Designing a minibinder against a bacterial BFN domain-containing protein

Target, a bacterial BFN domain-containing protein: MKEFKILSLMLVPNSGQYVVFLEEVDGARMVPIWIGVYEGNAILLQLQGEVMPRPMTHDLMINLTRVLGVEIERVVVNDLVDNTYYAVIEATFEGQHLSIDARPSDSMALAVRAGVPIYVHERVLEKGVAVLKPITEDELSSFKEELKKMRPEDFFRERGEEGGAAGETEA

Starting minibinder: MSEEFIRLLGQIRELIREIRRREPGLNERQLRRYRDMALRIAAEVIYRGEVSPRIIEVLRMLAELLRELLEEVRRRQRRRRQ

Folding the sequences together gives this model.
């Protein structure tokens, strides 16, 4: 599995969602994950260093782990099934390894609060669309010319063959 | 970041989702390629920290094409009911 960092969160107007862009540490891959607005706000508040007067949900979760002696070690976006991303929180309790199923959004909100790394499993990168590099000016120009020629009926001339599946939401 | 850029990105996502929902398997390779191109454009915007007018123009063209495709899907569904 490879380490990723949160590059950006963008609130999509009128959708009730953020898109989170994860960027590969020491690599060129980027993974977009669509998450709910409440979880996205939780991530953004922590990244911006905002201190709320009362603990928010994810702050409470961190406080609970500390009171119980559970140490979060890392989070892993570990699978992509039917365009849905899955995650696990890897933790330690009394020397025992714990693997806690979580939505990627919640796992990331906890990771930024705990100061632990975020990983993406290679099977997710292989199944999903990892954006390998930013578009170049030449590619953008070629795409524009393609779009000028395309018509709706062109999509009905053949059924496309499935490549990799990209996630659009979380489980 | 430009509000129009973010709005267009969201529109493209939703149009592709709706097309897939209404006509499963319709040229899935091309729809995936268009989504991927939109995301590569977003990556460029994120790394540059600004949105050029050309990027907005291309995203508008893509959104319009997808909107027209969705209307054609809807039109063909109506004909099948007749």
């Amino acid at each position: 599995m490879k380490e990723f960092k949160i590059l950006s969160l963008m609130l999509v107007p009128n959708s009730g969602q953020y898109v989170v862009f994860l960027e590969e540490v020491d690599g060129a891959r980027m993974v977009p994950i669509w998450i709910g607005v409440y979880e996205g706000n939780a991530i953004l508040l922590q990244l911006q260093g905002e201190v709320m007067p009362r603990p928010m949900t994810h702050d409470l979760m961190i406080n609970l782990t500390r009171v119980l002696g559970v140490e979060i070690e890392r989070v892993v976006v570990n699978d992509l099934v039917d365009n849905t991303y899955y995650a696990v929180i890897e933790a330690t309790f009394e020397g025992q390894h714990l693997s806690i199923d979580a939505r990627p959004s919640d796992s990331m909100a906890l990771a930024v609060r705990a100061g632990v790394p975020i990983y993406v499993h290679e099977r997710v990168l292989e199944k999903g669309v990892a954006v390998l590099k930013p578009i170049t000016e030449d590619e953008l120009s070629s795409f524009k010319e393609e779009l000028k020629k395309m018509r709706p009926e062109d999509f009905f001339r053949e059924r496309g063959e499935e490549g990799g599946a990209a996630g659009e939401t979380e489980a | 970041m430009s509000e129009e850029f973010i709005r267009l990105l969201g529109q493209i996502r939703e149009l592709i989702r709706e097309i897939r929902r209404r006509e499963p398997g319709l040229n899935e390779r091309q729809l995936r390629r268009y989504r991927d191109m939109a995301l590569r454009i977003a990556a460029e915007v994120i790394y540059r920290g600004e949105v050029s007018p050309r990027i907005i123009e291309v995203l508008r063209m893509l959104a319009e094409l997808l909107r027209e495709l969705l209307e054609e899907v809807r039109r063909r569904q109506r004909r099948r009911r007749q």

All structures and binding outcomes here are computed predictions, not experimental measurements.

Trial 1. Carrying Ile6Leu/Ala43Arg, the binder is predicted to bind better than the starting design. In the binder's first helix, Leu6 keeps isoleucine's contacts with target Met10 and Pro13. In the second helix, Ala43 touches only target Met30, whereas Arg43 adds a salt bridge to target Glu23 and hydrogen bonds to the backbone of Ala28, Val131 and Leu132. Arginine's reach and charged tip plausibly suit this polar site, though the trial cannot apportion credit between the substitutions. The variant becomes the incumbent, the best design so far.

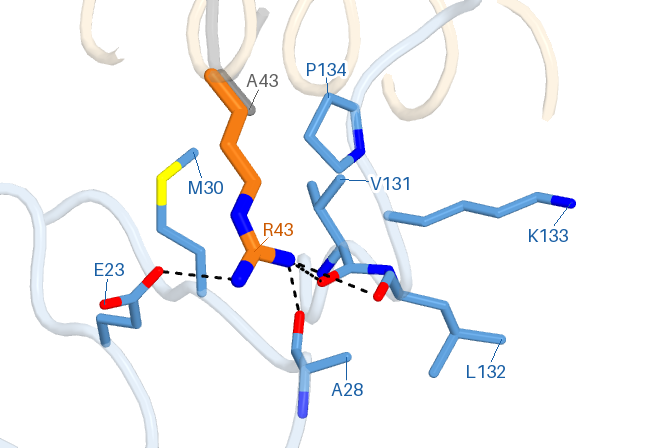
Ala43Arg near target Glu23, Ala28, Met30, Val131 and Leu132, with the old side chain gray, the new one orange and target residues blue. In every panel, a dashed line is a polar contact in that particular model; the text follows the consensus of the predictions, so the two can differ.

Trial 2. Relative to the incumbent, Tyr34Leu leaves the predicted association with the target about the same. In the second helix, Tyr34 lies against target Phe143, Leu147 and Phe155. Leucine keeps both phenylalanines and trades Leu147 for Met150, so this greasy patch apparently accepts a nonaromatic partner. The incumbent stays.

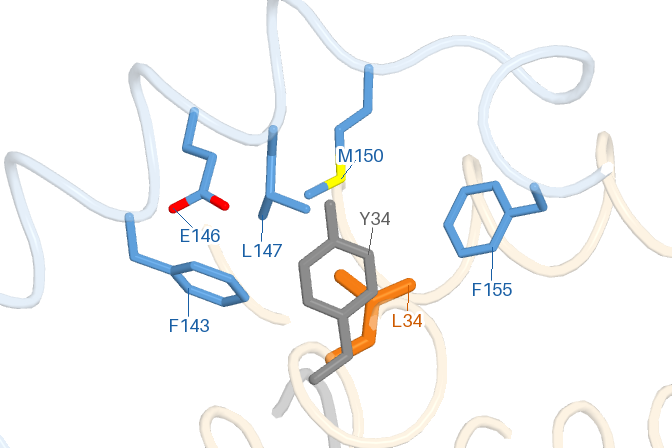
Tyr34Leu beside target Phe143, Leu147, Met150 and Phe155.

Trial 3. The Arg54Tyr variant's engagement with the target is predicted to fade sharply. Arg54, in the third helix, forms a salt bridge with target Glu137 and a hydrogen bond with Ser141. Tyrosine makes neither, resting instead against target Leu140 and Lys144, and the binder shifts position. A neutral ring seems a poor replacement for this charged anchor, and Arg54 is retained.

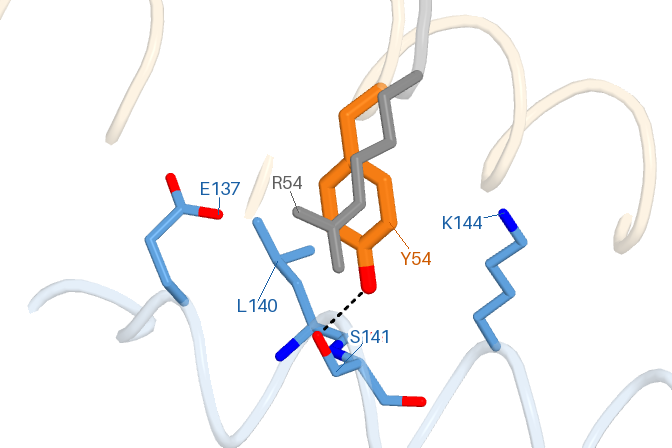
Arg54Tyr with target Glu137, Leu140, Ser141 and Lys144.

Trial 4. For Glu23Met/Asn27Gly, the computed binding result is a large loss relative to the incumbent. Both positions lie in the loop between the binder's first two helices, where Glu23 pairs with target Arg159 and Asn27 touches target Phe155. The variant cannot be placed reliably on the target, so its contacts are unknown. Losing the charge pair or loosening the loop with glycine could be responsible. Neither substitution is kept.

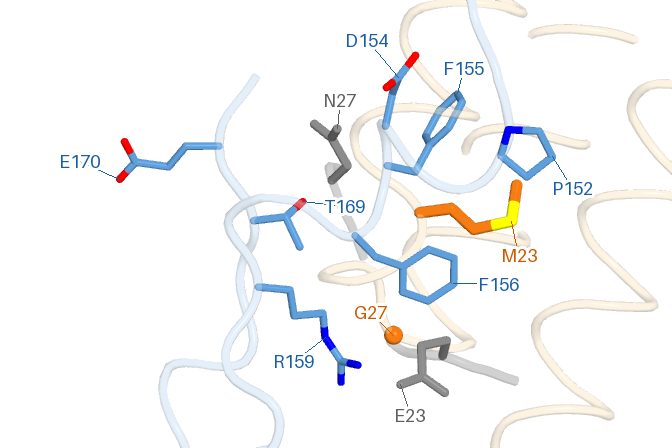
Glu23Met/Asn27Gly laid onto the earlier design's pose, near target Phe155, Phe156 and Arg159.

Trial 5. In the Arg43Asn variant, the binder's modelled hold on the target is much weaker. Asparagine still touches target Met30 and bonds to the Leu132 backbone, but loses the salt bridge to target Glu23 and the backbone bonds to Ala28 and Val131. Polarity alone seems insufficient here, which supports a role for arginine's length and charge in trial 1. Arg43 stays.

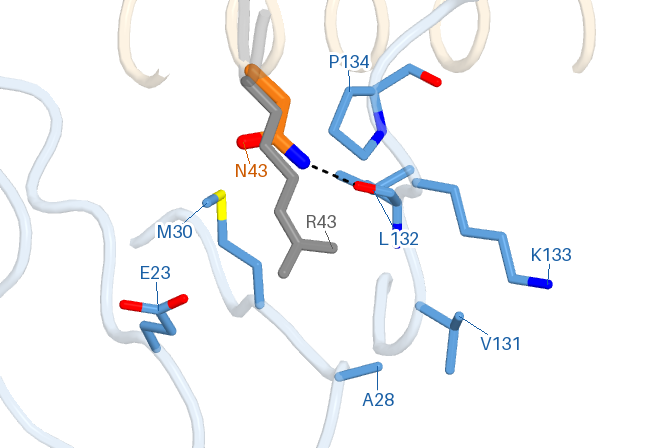
Arg43Asn among target Glu23, Ala28, Met30, Val131 and Leu132.

Trial 6. Carrying Tyr47Arg, the binder is greatly improved in predicted binding over the incumbent. Tyr47, in the second helix, contacts target Leu7 and Pro134 and hydrogen-bonds to target Glu23. Arginine merely grazes Pro134, while elsewhere binder Arg13 gains a hydrogen bond to target Gln17 and binder Arg35 loses one to Gly128. These contacts do not explain so large a gain. The variant becomes the incumbent.

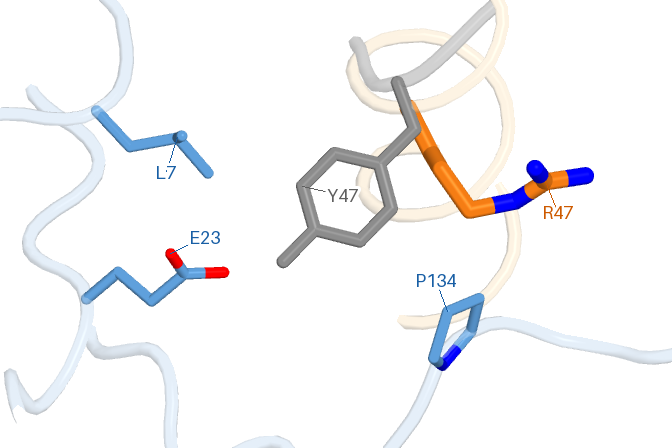
Tyr47Arg near target Leu7, Glu23 and Pro134.

Trial 7. Relative to the incumbent, Leu39Tyr strengthens the predicted association with the target. Leu39, in the second helix, meets target Pro32, Val129 and Val131. Tyrosine keeps Pro32, exchanges the valines for Phe21, and hydrogen-bonds to Trp34. A ring bearing a hydroxyl probably suits these target strands because it offers both flat packing surface and a polar partner. This variant is the new incumbent.

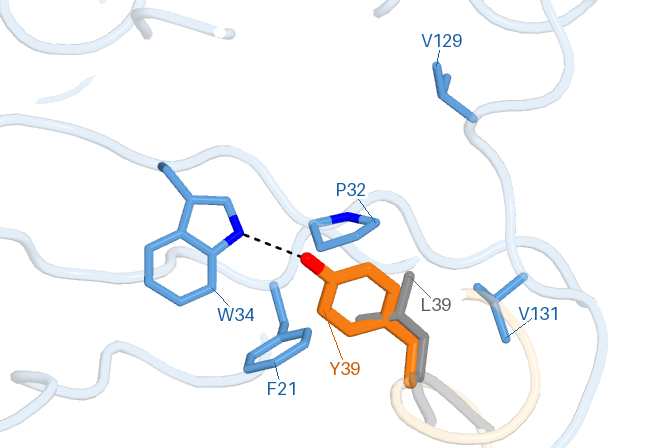
Leu39Tyr with target Phe21, Pro32, Trp34, Val129 and Val131.

Trial 8. The Leu31Asp variant's engagement with the target is expected to weaken. Leu31, early in the second helix, rests against target Phe155, which aspartate hardly reaches. A short, charged side chain is probably a poor cover for that nonpolar ring. Leucine is retained.

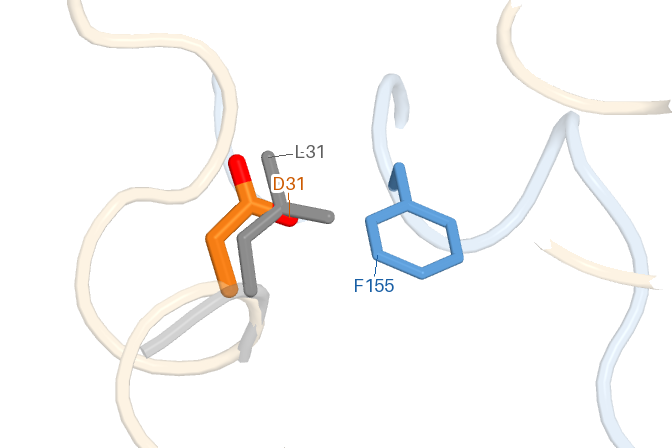
Leu31Asp beside target Phe155.

Trial 9. For Glu28Leu, the computed binding result is rough parity with the incumbent. At the start of the second helix, Glu28 only brushes target Ala165, and leucine finds no lasting partner. Added hydrophobicity seems to offer little where there is nothing to bury it against. The incumbent stands.

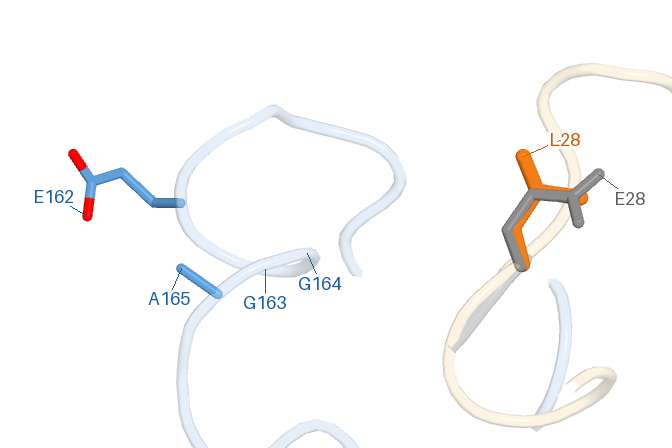
Glu28Leu near the target segment from Glu162 to Ala165.

Trial 10. In the Arg76Glu variant, the binder's modelled hold on the target is essentially unchanged. Arg76, late in the third helix, leans on target Phe156, while glutamate scarcely meets it. Tolerance of a charge reversal suggests that this edge contact contributes little. The substitution is not adopted.

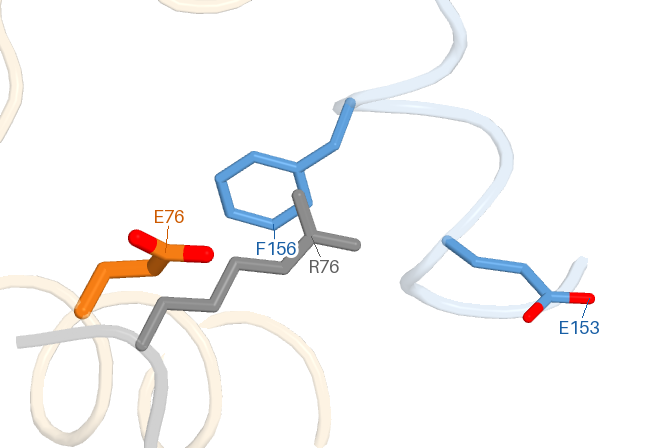
Arg76Glu near target Glu153 and Phe156.

Trial 11. Carrying Tyr34Phe, the binder is about level with the incumbent in predicted binding. In the incumbent, Tyr34 contacts target Phe143 and Phe155 and hydrogen-bonds to Glu146. Phenylalanine gives up that bond but adds contact with target Leu147 and Met150. Together with trial 2, this suggests that nonpolar bulk suffices and the hydroxyl is dispensable. Tyr34 remains.

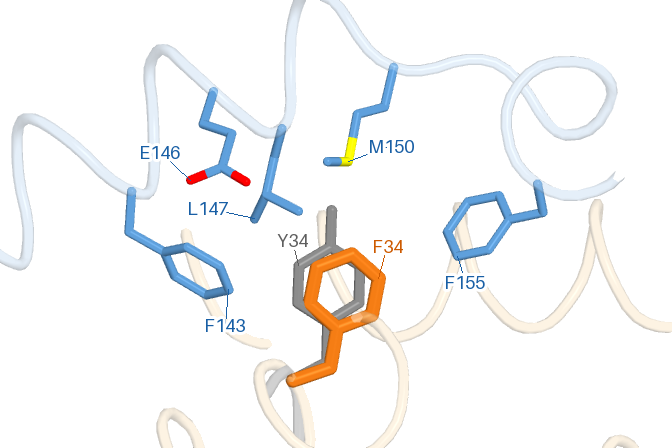
Tyr34Phe among target Phe143, Glu146, Leu147, Met150 and Phe155.

Trial 12. Relative to the incumbent, Arg33Asp/Arg35Ile greatly weakens the predicted association with the target. In the second helix, Arg33 forms a salt bridge with target Glu146, and Arg35 bonds to the backbone of target Gly128. Neither replacement keeps a stable contact: aspartate carries the same charge as Glu146, and isoleucine's side chain cannot hydrogen-bond. Binder Tyr39 also loses target Phe21 and Trp34, so the disturbance appears to spread. Either substitution could be responsible, and both are discarded.

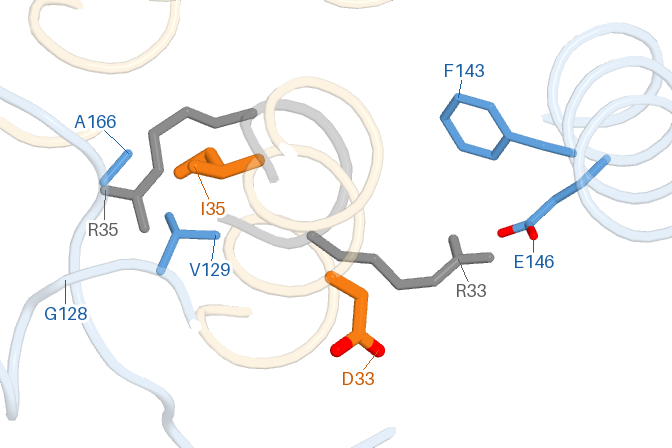
Arg33Asp/Arg35Ile near target Gly128, Val129, Phe143 and Glu146.

Trial 13. The Leu69Met variant's engagement with the target is predicted to remain steady. Leu69, in the third helix, touches target Pro152, Phe155 and Phe156. Methionine exchanges Phe156 for Met150, and other binder contacts around Phe155 rearrange. One nonpolar fit seems about as good as the other, and the incumbent stays.

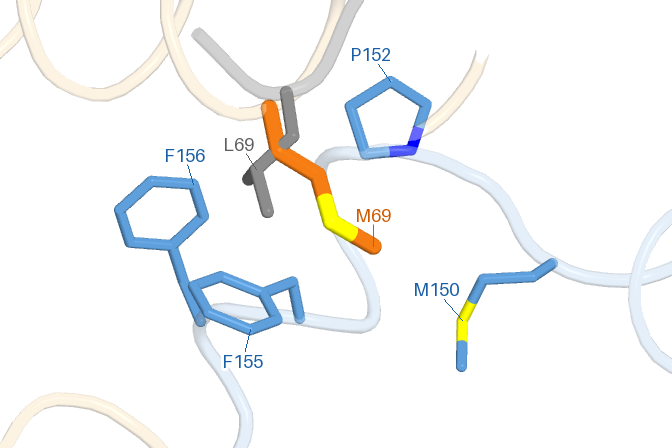
Leu69Met with target Met150, Pro152, Phe155 and Phe156.

Trial 14. For Arg17Lys, the computed binding result is close to parity with the incumbent. Arg17, in the first helix, forms a salt bridge with Glu168 in the target's tail. Lysine keeps the charge but has no persistent contact. That bridge may be worth little because such a glycine-rich tail is probably mobile. Arg17 is retained.

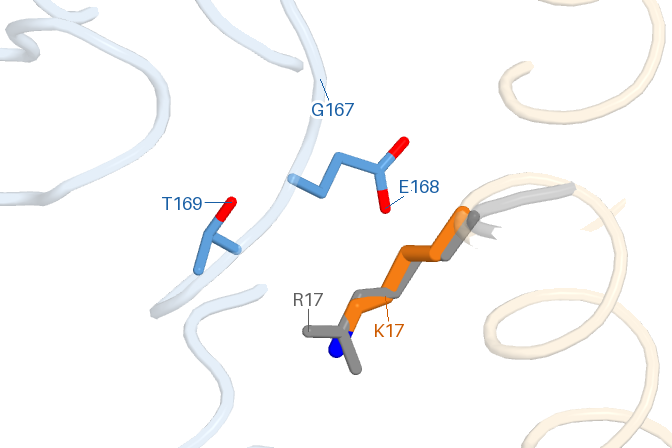
Arg17Lys near target Gly167, Glu168 and Thr169.

Trial 15. In the Met37Asn/Leu69Trp variant, the binder's modelled hold on the target is about the same. In the second helix, Asn37 keeps methionine's contact with target Phe143 but loses Ile135. Trp69 trades target Phe156 for Met150, as methionine does in trial 13, and adds a hydrogen bond to the Arg151 backbone. Both substitutions may be neutral, or one may offset the other. Neither is carried forward.

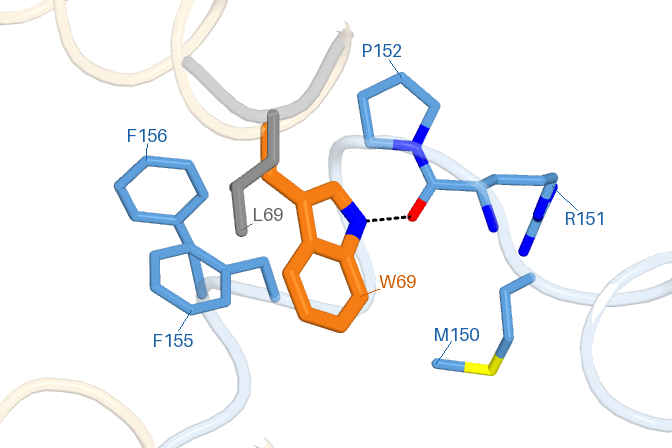
Leu69Trp with target Met150, Arg151, Pro152, Phe155 and Phe156.

Trial 16. Carrying Glu3Asp, the binder is effectively unchanged from the incumbent in predicted binding. Near the start of the first helix, either acid only skims target Pro13, so shortening the side chain probably has little to disturb. The incumbent stands.

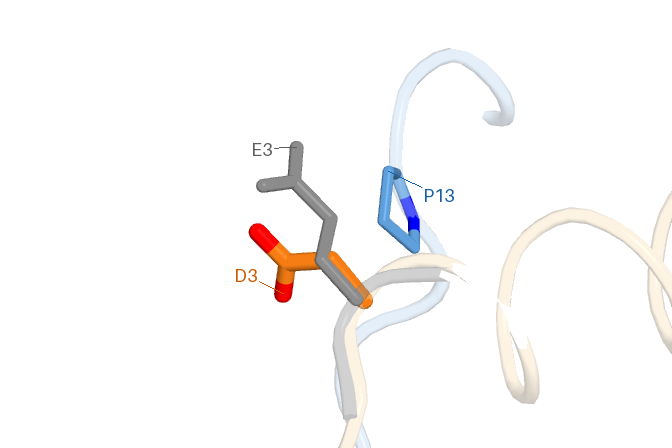
Glu3Asp near target Pro13.

The best design overall comes from trial 7. It carries Ile6Leu/Leu39Tyr/Ala43Arg/Tyr47Arg and is predicted to bind far better than the starting design, with a confidently modelled interface.

Final minibinder: MSEEFLRLLGQIRELIREIRRREPGLNERQLRRYRDMAYRIAREVIRRGEVSPRIIEVLRMLAELLRELLEEVRRRQRRRRQ

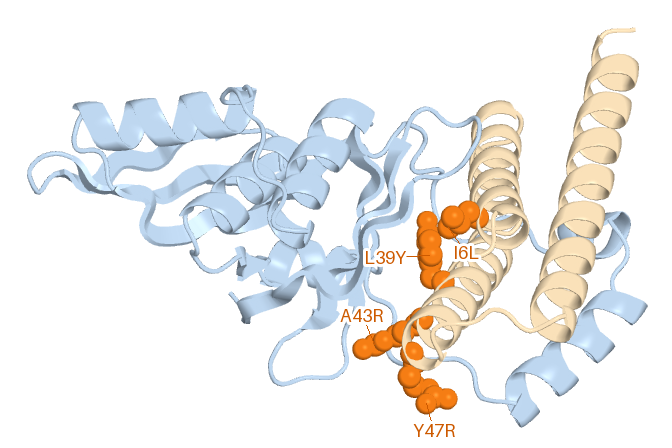
The final complex, with the target pale blue, the binder pale orange and side chains that differ from the start as orange spheres.

For this target, the predictions favor long, positively charged anchors: binder Arg43 against target Glu23 and the nearby backbone, and binder Arg54 against target Glu137 and Ser141. They favor tyrosine at binder position 39, beside target Phe21, Pro32 and Trp34. They also strongly prefer arginine to tyrosine at position 47, for reasons the contacts leave open.

Along the target surface from Phe143 to Phe156, the predictions favor nonpolar cover. Binder position 31 does better with leucine than aspartate, while position 34 accepts tyrosine, phenylalanine or leucine, and position 69 accepts leucine or methionine. Binder Ile46, Val58, Met61, Leu62 and Leu65 also supply nonpolar contacts at the interface, but are untested.

The predictions argue against asparagine at binder position 43, tyrosine at 54 and a buried-facing acid at 31. They also favor preserving the binder pairs Glu23 and Asn27, and Arg33 and Arg35, although the individual roles within each pair are unresolved. The substitutions tried at peripheral positions 3, 17, 28 and 76 make little predicted difference.